The target is a YlbF family regulator.

Target sequence: MNLLEDNSAVMGKTRDLCETIANDSYYREVFQKVEKFLGDDEARLSYQSVHESGQALNQKQQSGLQLSDSEIAEFEGARTQLLNNPIASDFMQAQETLDALQSSVSRMVGMTLELGRVPTPEDIAQASGGGCCGGEGGGGGCGC

Starting minibinder: NKQLKLQIWILRFFLKYPFFYFLIIFRELGLSPEEAIEAYEEYSDYYLKKIEEQLEEVEKELAQ

Here is the predicted structure of the unmutated complex.
């Protein structure tokens, strides 16, 4: 099945980009950290523990209920175990690296569509100074 | 303010790592890669938008 039209020149270059990412020595190390996390029971369980405990606390906070000191202490203990697990820490850093790549690629594509031309380094620098929420002077107020 | 800061941390945690958490869930459910991608695209847009809205509200409350 073809998710996008494979024969277009644009999608051909897009596939080339994906192959470059997948074969890049730096990103291969990043992917290996993700794979190591997915295969490590202790790291996965520590992540799941924080996610499940956080979801329960978030539900209480959304309902306006007060959290007990013991609930907070249990969550903070789980968070500490997650953040101190080296495999989980590597995974979280790897995810941040992958998100940064995706954001950079998306920004360049988005600027090309908006400008009708390939953005120059000055175009990119101006947009970076304006933040990730689309135009500093646009009045949209962005906290990214 | 301690609870608001904790809530912010939790909401940011939900926003940063959803794709790989869904990979864990999808693997246990036995979904194919195509099914997993479709499920992620459908659920992540809706849930991430709601979490971003909650985060924005809590951040405004903390700033007061």
């Amino acid at each position: 099945m073809n998710l996008l039209e494979d024969n277009s020149a644009v999608m051909g270059k897009t596939r080339d980009l994906c192959e470059t990412i997948a074969n890049d020595s730096y990103y291969r190390e990043v992917f290996q950290k993700v794979e190591k996390f997915l295969g490590d029971d202790e790291a996965r369980l520590s992540y799941q523990s924080v996610h499940e405990s956080g979801q329960a606390l978030n539900q209480k906070q959304q309902s306006g209920l007060q959290l007990s000191d013991s609930e907070i202490a249990e969550f903070e203990g789980a968070r500490t175990q997650l953040l101190n697990n080296p495999i989980a820490s590597d995974f979280m850093q790897a995810q941040e690296t992958l998100d940064a790549l995706q954001s950079s690629v998306s920004r360049m594509v988005g600027m090309t569509l908006e400008l009708g031309r390939v953005p120059t380094p000055e175009d990119i620098a101006q947009a970076s100074g304006g933040g990730c929420c689309g135009g500093e002077g646009g009045g949209g107020g962005c906290g990214c | 303010n301690k609870q608001l800061k904790l809530q912010i941390w939790i909401l940011r945690f939900f926003l940063k790592y959803p794709f790989f958490y869904f990979l864990i869930i999808f693997r246990e459910l036995g979904l194919s890669p195509e099914e997993a991608i479709e499920a992620y695209e459908e659920y992540s847009d809706y849930y991430l938008k709601k979490i971003e809205e909650q985060l924005e509200e809590v951040e405004k409350e903390l700033a007061q």

All structures and binding outcomes here were computed, and none was measured in an experiment.

The first design made the swaps Y17H and F20Y. In the binder's loop, Y17 had touched target Y47, M92 and Q95, with hydrogen bonds to Y47 and E96. On helix 2, F20 had rested against target V34, F91 and Q95. On this prediction, the pair would strengthen binding, and the design became the reference, the base for further swaps. H17 kept the old packing but hydrogen-bonded to Q95 instead, while Y20 traded V34 for target L98. A better fit around Q95 may have helped, though neither swap was isolated.

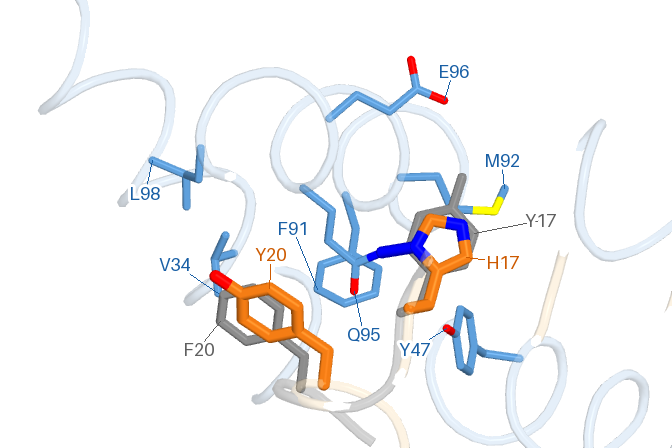
Y17H and F20Y near target Y47, F91 and Q95, with old side chains gray, new ones orange and target residues blue. Dashes in these pictures mark polar contacts in a single prediction; the text counts only contacts that most of the models share.

Next came Y21Q and Q54Y. Binder Y21, on helix 2, had lain against target Y47 and hydrogen-bonded to H51. Binder Q54, on helix 3, had hydrogen-bonded to target N58 and touched Q62. Compared with the reference, these swaps produced far looser predicted binding. No reliable pose emerged, but losing an aromatic face or a compact hydrogen-bonding amide could explain the drop.

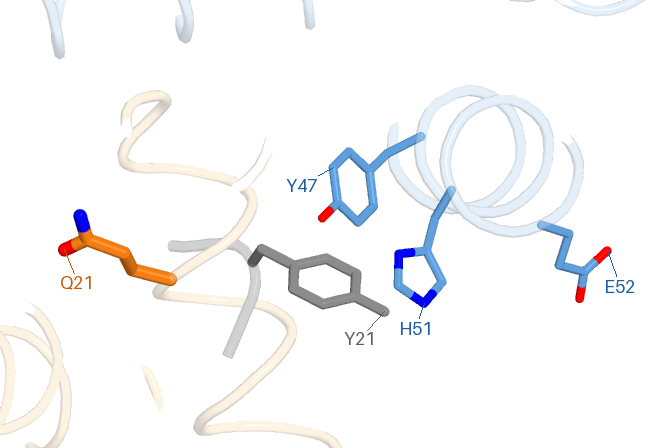
Y21Q beside target Y47, H51 and E52.

W9Y changed a helix 1 tryptophan that sat against target V50, F75 and R79. With it, Y47F changed the binder's own Y47, on helix 3, which grazed target H51. When the pair was modeled, the complex was greatly destabilized. The binder's placement became uncertain, perhaps because tyrosine could not cover the surface that the broader indole had.

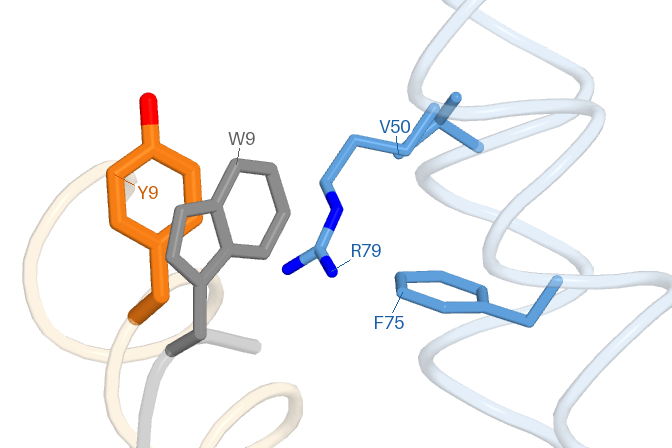
W9Y, overlaid on the reference pose, near target V50, F75 and R79.

Another design combined Q7A, F14Y and I25A. On helix 1, Q7 had hydrogen-bonded to target N58 and touched Q61, and F14 had covered target H51, G54 and Q55. Binder I25 had no lasting contact. Against the reference, predicted binding was much weaker. Without a trustworthy pose, the lost amide, added hydroxyl and trimmed helix 2 side chain all remained possible causes.

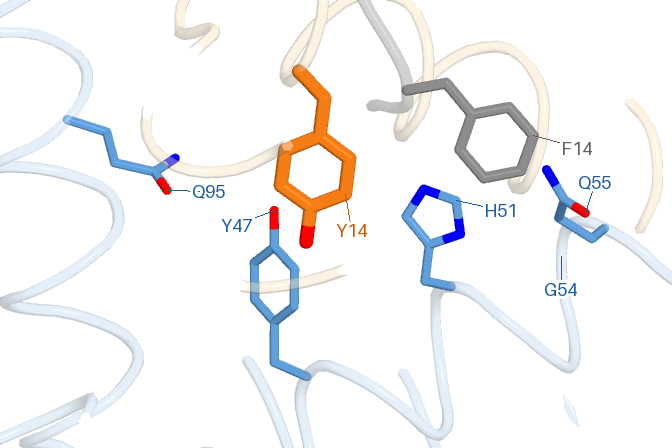
F14Y, overlaid on the reference pose, near target H51, G54 and Q55.

Q3F and L11F both altered helix 1. Binder Q3 had hydrogen-bonded to target Q61 and the backbone of L67, whereas L11 only brushed target N58. The predicted effect on binding was strongly negative, and the new contacts were unresolved. Phenylalanine's side chain cannot replace glutamine's hydrogen bonding, so an anchor on the target's loop may have been lost.

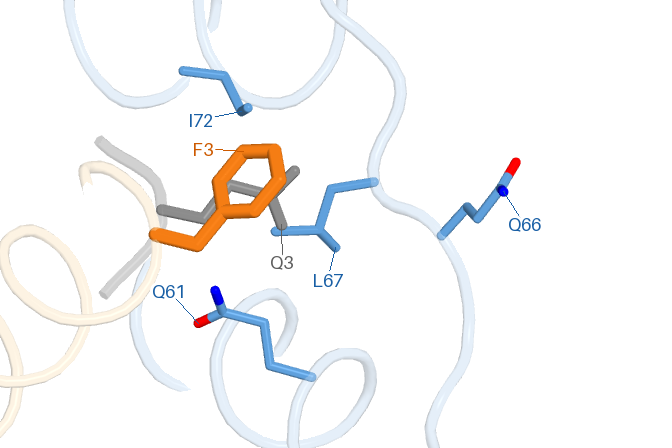
Q3F among target Q61, Q66, L67 and I72.

I10E, F14K and H17N came together. Binder I10, on helix 1, had nestled against target G54, L57 and F75, with F14 over target H51, G54 and Q55 and H17 against target Y47, M92 and Q95. On this prediction, the swaps would make binding far weaker. No dependable arrangement was found. Burying a carboxylate in the nonpolar site of I10 was a plausible cost.

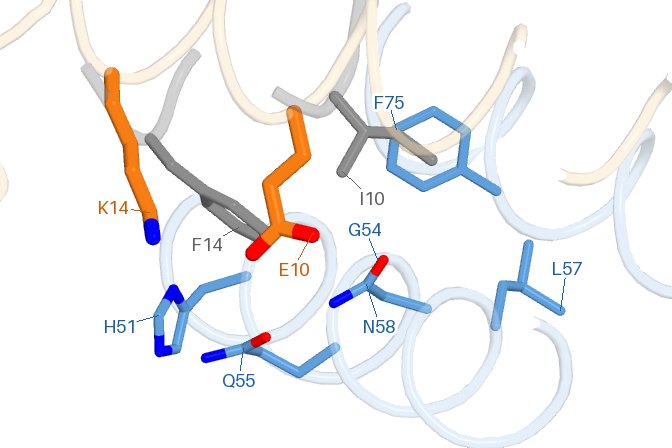
I10E and F14K near target H51, G54, L57 and F75.

Q7D, F13E and Y21K followed. Binder Q7 had met target N58 and Q61, F13 on helix 1 had sat among target Y47, V50, H51 and L82, and Y21 had shared Y47 and H51. Relative to the reference, the trio gave much looser modeled binding. The pose was unclear. Charges are costly to strip of water and probably made poor substitutes for the packed rings.

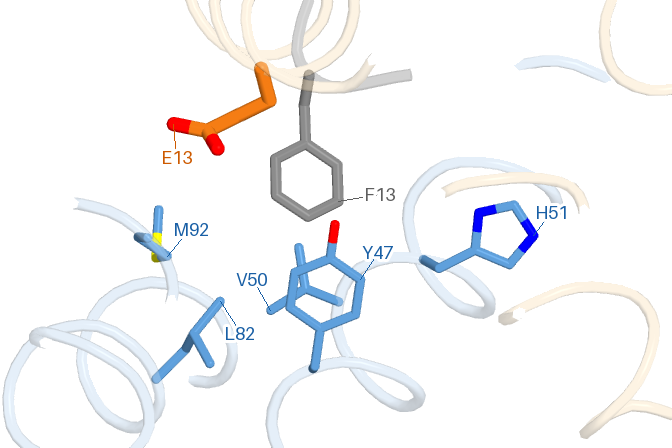
F13E among target Y47, V50, H51 and L82.

The next design carried Q7E, I10V and Q54I. Binder Q7 and Q54 had both hydrogen-bonded to target N58, and I10 had contacted target G54, L57 and F75. Once modeled, the complex was severely destabilized, with no convincing pose. The shorter valine may have left a gap, or the polar contacts around N58 may have suffered.

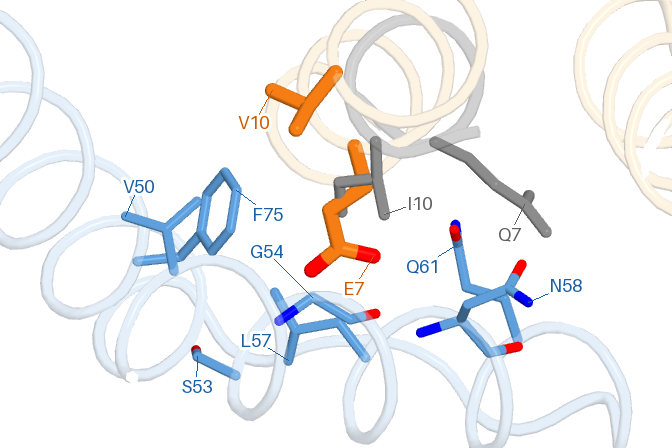
I10V and Q7E, overlaid on the reference pose, near target L57, N58, Q61 and F75.

W9K and I24T replaced the binder tryptophan lying on target V50, F75 and R79 and a helix 2 isoleucine touching target F37 and L38. Versus the reference, computed binding was far weaker. The binder could not be placed reliably. Both swaps removed nonpolar surface, and as with W9Y, the result was consistent with a need for the large indole.

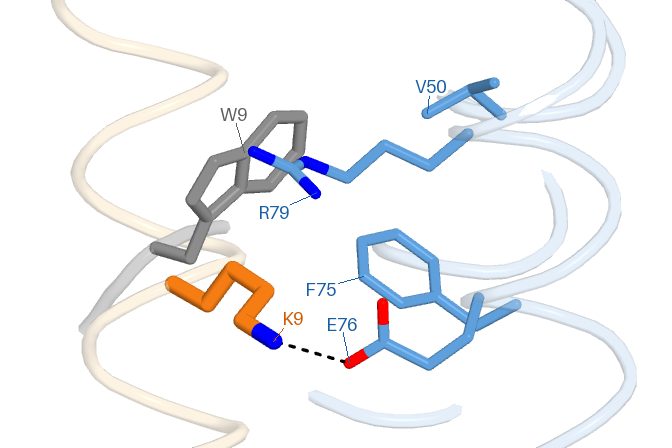
W9K near target V50, F75, E76 and R79.

Then came K2R, F14R and H17M. Binder K2, at the start of helix 1, had skimmed target I72 and E76. F14 had covered target H51, G54 and Q55, and H17 had met target Y47, M92 and Q95. The predicted effect was about neutral, so the reference stayed. R2 formed a salt bridge with E76, R14 kept Q55 and hydrogen-bonded to target N58, and M17 lay against Y47 and H51. These gains may have offset losses elsewhere, including binder Q7's bond to N58.

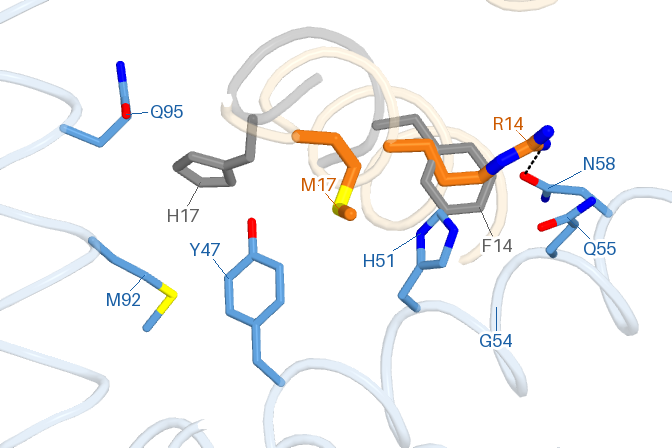
F14R and H17M near target Y47, H51, Q55 and N58.

K2N, Q3F and R27F were tried together. Binder K2 had grazed target I72 and E76, Q3 had bonded to target Q61 and L67, and R27 on helix 2 had leaned on target L38. On this prediction, binding would be much weaker. The geometry was uncertain, but a repeated large loss with Q3F pointed toward that swap without isolating it.

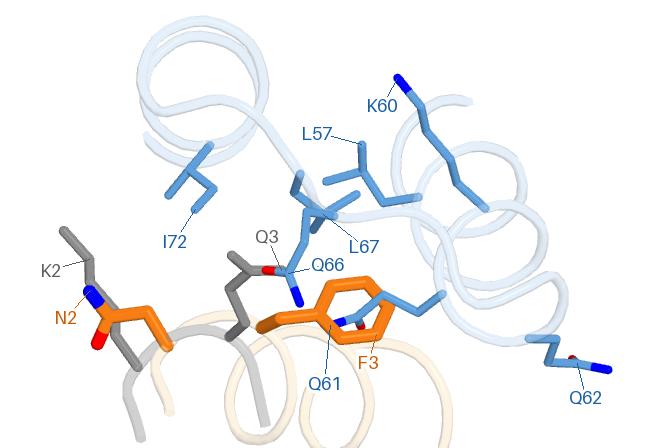
Q3F and K2N, overlaid on the reference pose, near target Q61, L67 and I72.

F14M and R27M replaced the binder ring over target H51, G54 and Q55 and the arginine on target L38. Compared with the reference, they produced roughly equivalent predicted binding and were not kept. M14 held only Q55, and M27 made no steady contact. Neither original side chain therefore seemed essential.

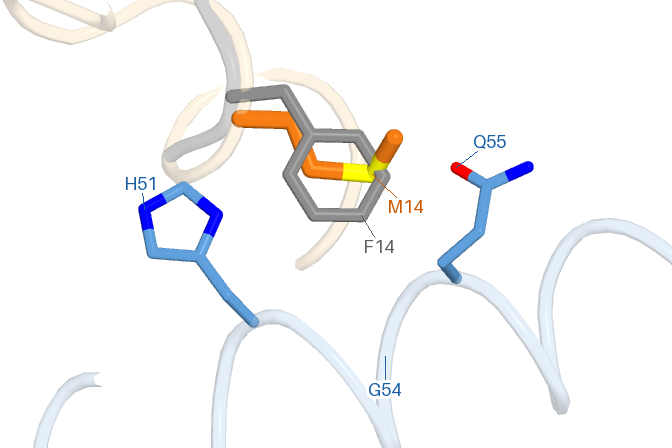
F14M beside target H51, G54 and Q55.

Y20W arrived with E34V and K60A. Binder Y20 had touched target F91, Q95 and L98, while E34 and K60, on helix 3, had no steady partners on the target. When these swaps were modeled, the complex was stabilized, and this design became the reference. W20 kept Q95 and L98, left F91 and hydrogen-bonded to target D99. That bond may have helped, though the helix 3 swaps, still out of contact, could have acted through the binder's fold.

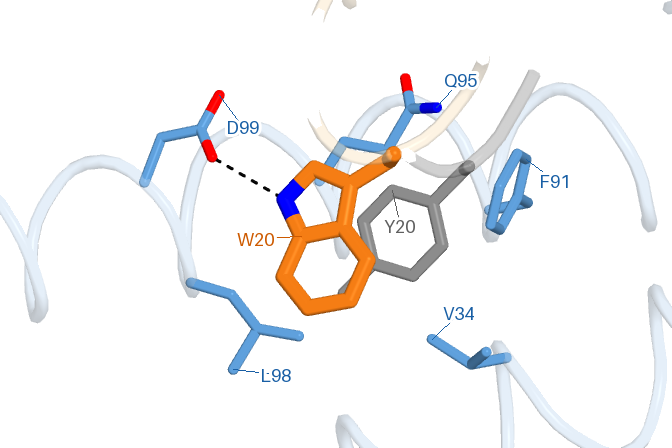
Y20W near target F91, Q95, L98 and D99.

W20F and P33R changed that tryptophan, then against target Q95, L98 and D99, and a helix 3 proline with no stable target contact. Against the reference, predicted binding was stronger, making this the new reference. F20 settled on target V34 and F91, R33 formed a salt bridge with target E35, and binder F13 and K16 gained target M92 and Q95, respectively. Since position 20 had merely returned to its starting residue, the new charge pair was an attractive but unproven explanation.

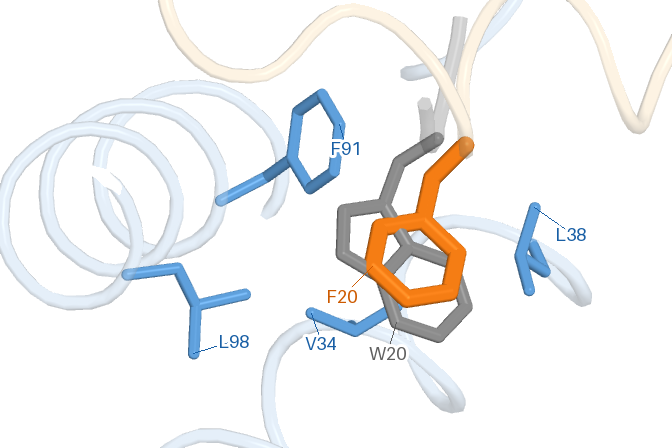
W20F near target V34, L38, F91 and L98, with the earlier binder overlaid on the new pose.

P18G, F20W and L48K came next. Binder P18, on helix 2, had brushed target Q95, F20 had rested on target V34 and F91, and L48, on helix 3, had no regular contact. The computed effect on binding was strongly negative. W20 kept both partners and added Q95, G18 grazed target H51, and K48 stayed out of contact, while binder F13 lost target M92 and K16 lost its packing on Q95. These shifts hardly explained so large a drop. A flexible glycine or the lost leucine may have unsettled the fold.

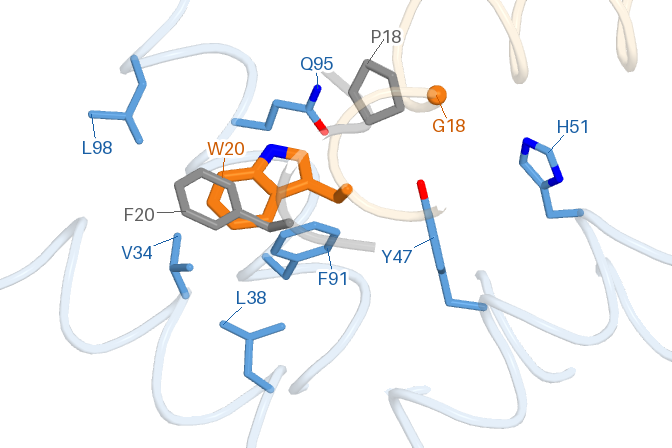
F20W and P18G near target V34, H51, F91 and Q95.

F20W was also paired with K2R. In this reference, binder K2 had no steady contact, and F20 lay on target V34 and F91. On this prediction, the pair would weaken binding. R2 reached target I72 and W20 added target L38 and Q95, but binder Q3, F13 and K16 lost contacts with target I72, M92 and Q95, respectively. The larger ring may have displaced its neighbors here, although it had been part of a gain in another background.

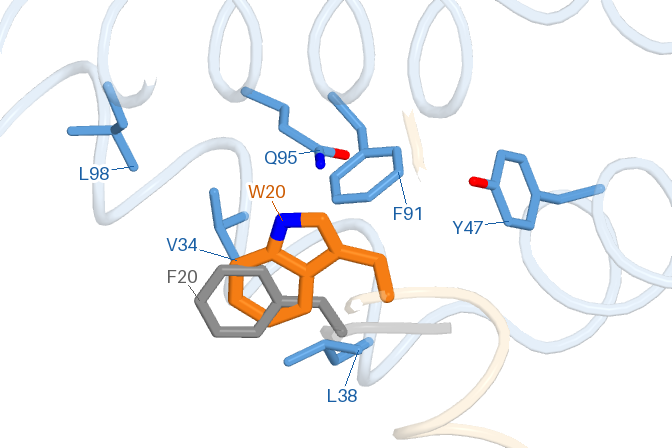
F20W among target V34, L38, F91 and Q95.

K2R was then combined with E38A on helix 3, where neither old residue had steadily touched the target. Compared with the reference, the swaps produced about equivalent predicted binding and were not carried forward. R2 formed a salt bridge with target E76, and A38 made no lasting contact. Exposed salt bridges often add little, and lost packing at binder Q3, F13 and K16 may have canceled any gain.

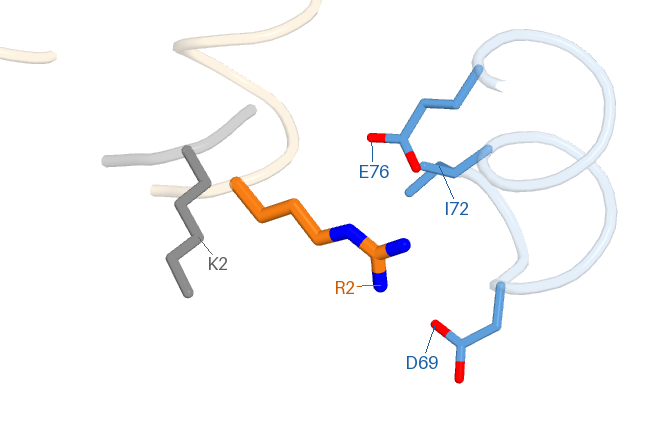
K2R near target D69, I72 and E76.

The best design overall was the one made by W20F and P33R. It differed from the start by Y17H, P33R, E34V and K60A, had a confidently modeled interface, and was predicted to bind far better.

Final minibinder: NKQLKLQIWILRFFLKHPFFYFLIIFRELGLSRVEAIEAYEEYSDYYLKKIEEQLEEVEAELAQ

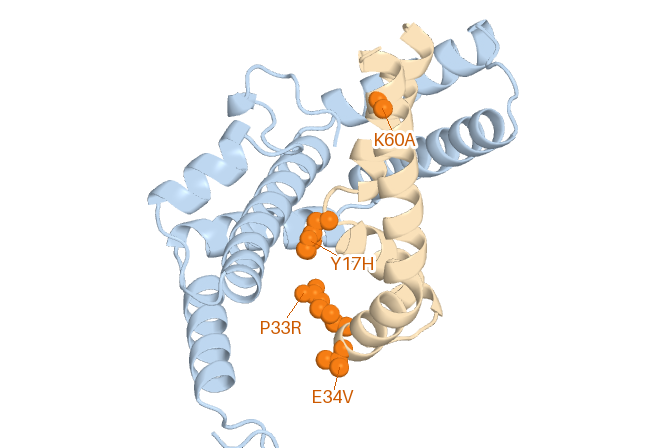
The final complex, with the target pale blue, the binder pale orange and side chains that differ from the start as orange spheres.

The predictions favored a nonpolar face on binder helix 1, with L6, W9, I10 and F13 covering target V50, L57, I72, F75 and L82. Helix 2 extended it with the ring of Y21 on target Y47 and H51, the aliphatic I24 on target F37 and L38, and an aromatic residue at position 20 near target V34 and F91, where phenylalanine appeared preferable to tryptophan in the final background.

Around this core, they favored polar partners: binder Q3 for the backbone of target L67, Q7 and Q54 for target N58, Q61 and Q62, H17 near target Q95, and positive K16 and R33 opposite target E96 and E35. Binder positions 2, 14, 17 and 27 tolerated some changes. Because swaps always came in groups, the warnings are inferences, but the predictions argued against putting charge in the core, shrinking binder W9, I10 or Y21, replacing Q3 or Q54 with bulky hydrophobic residues, and disturbing P18 or L48.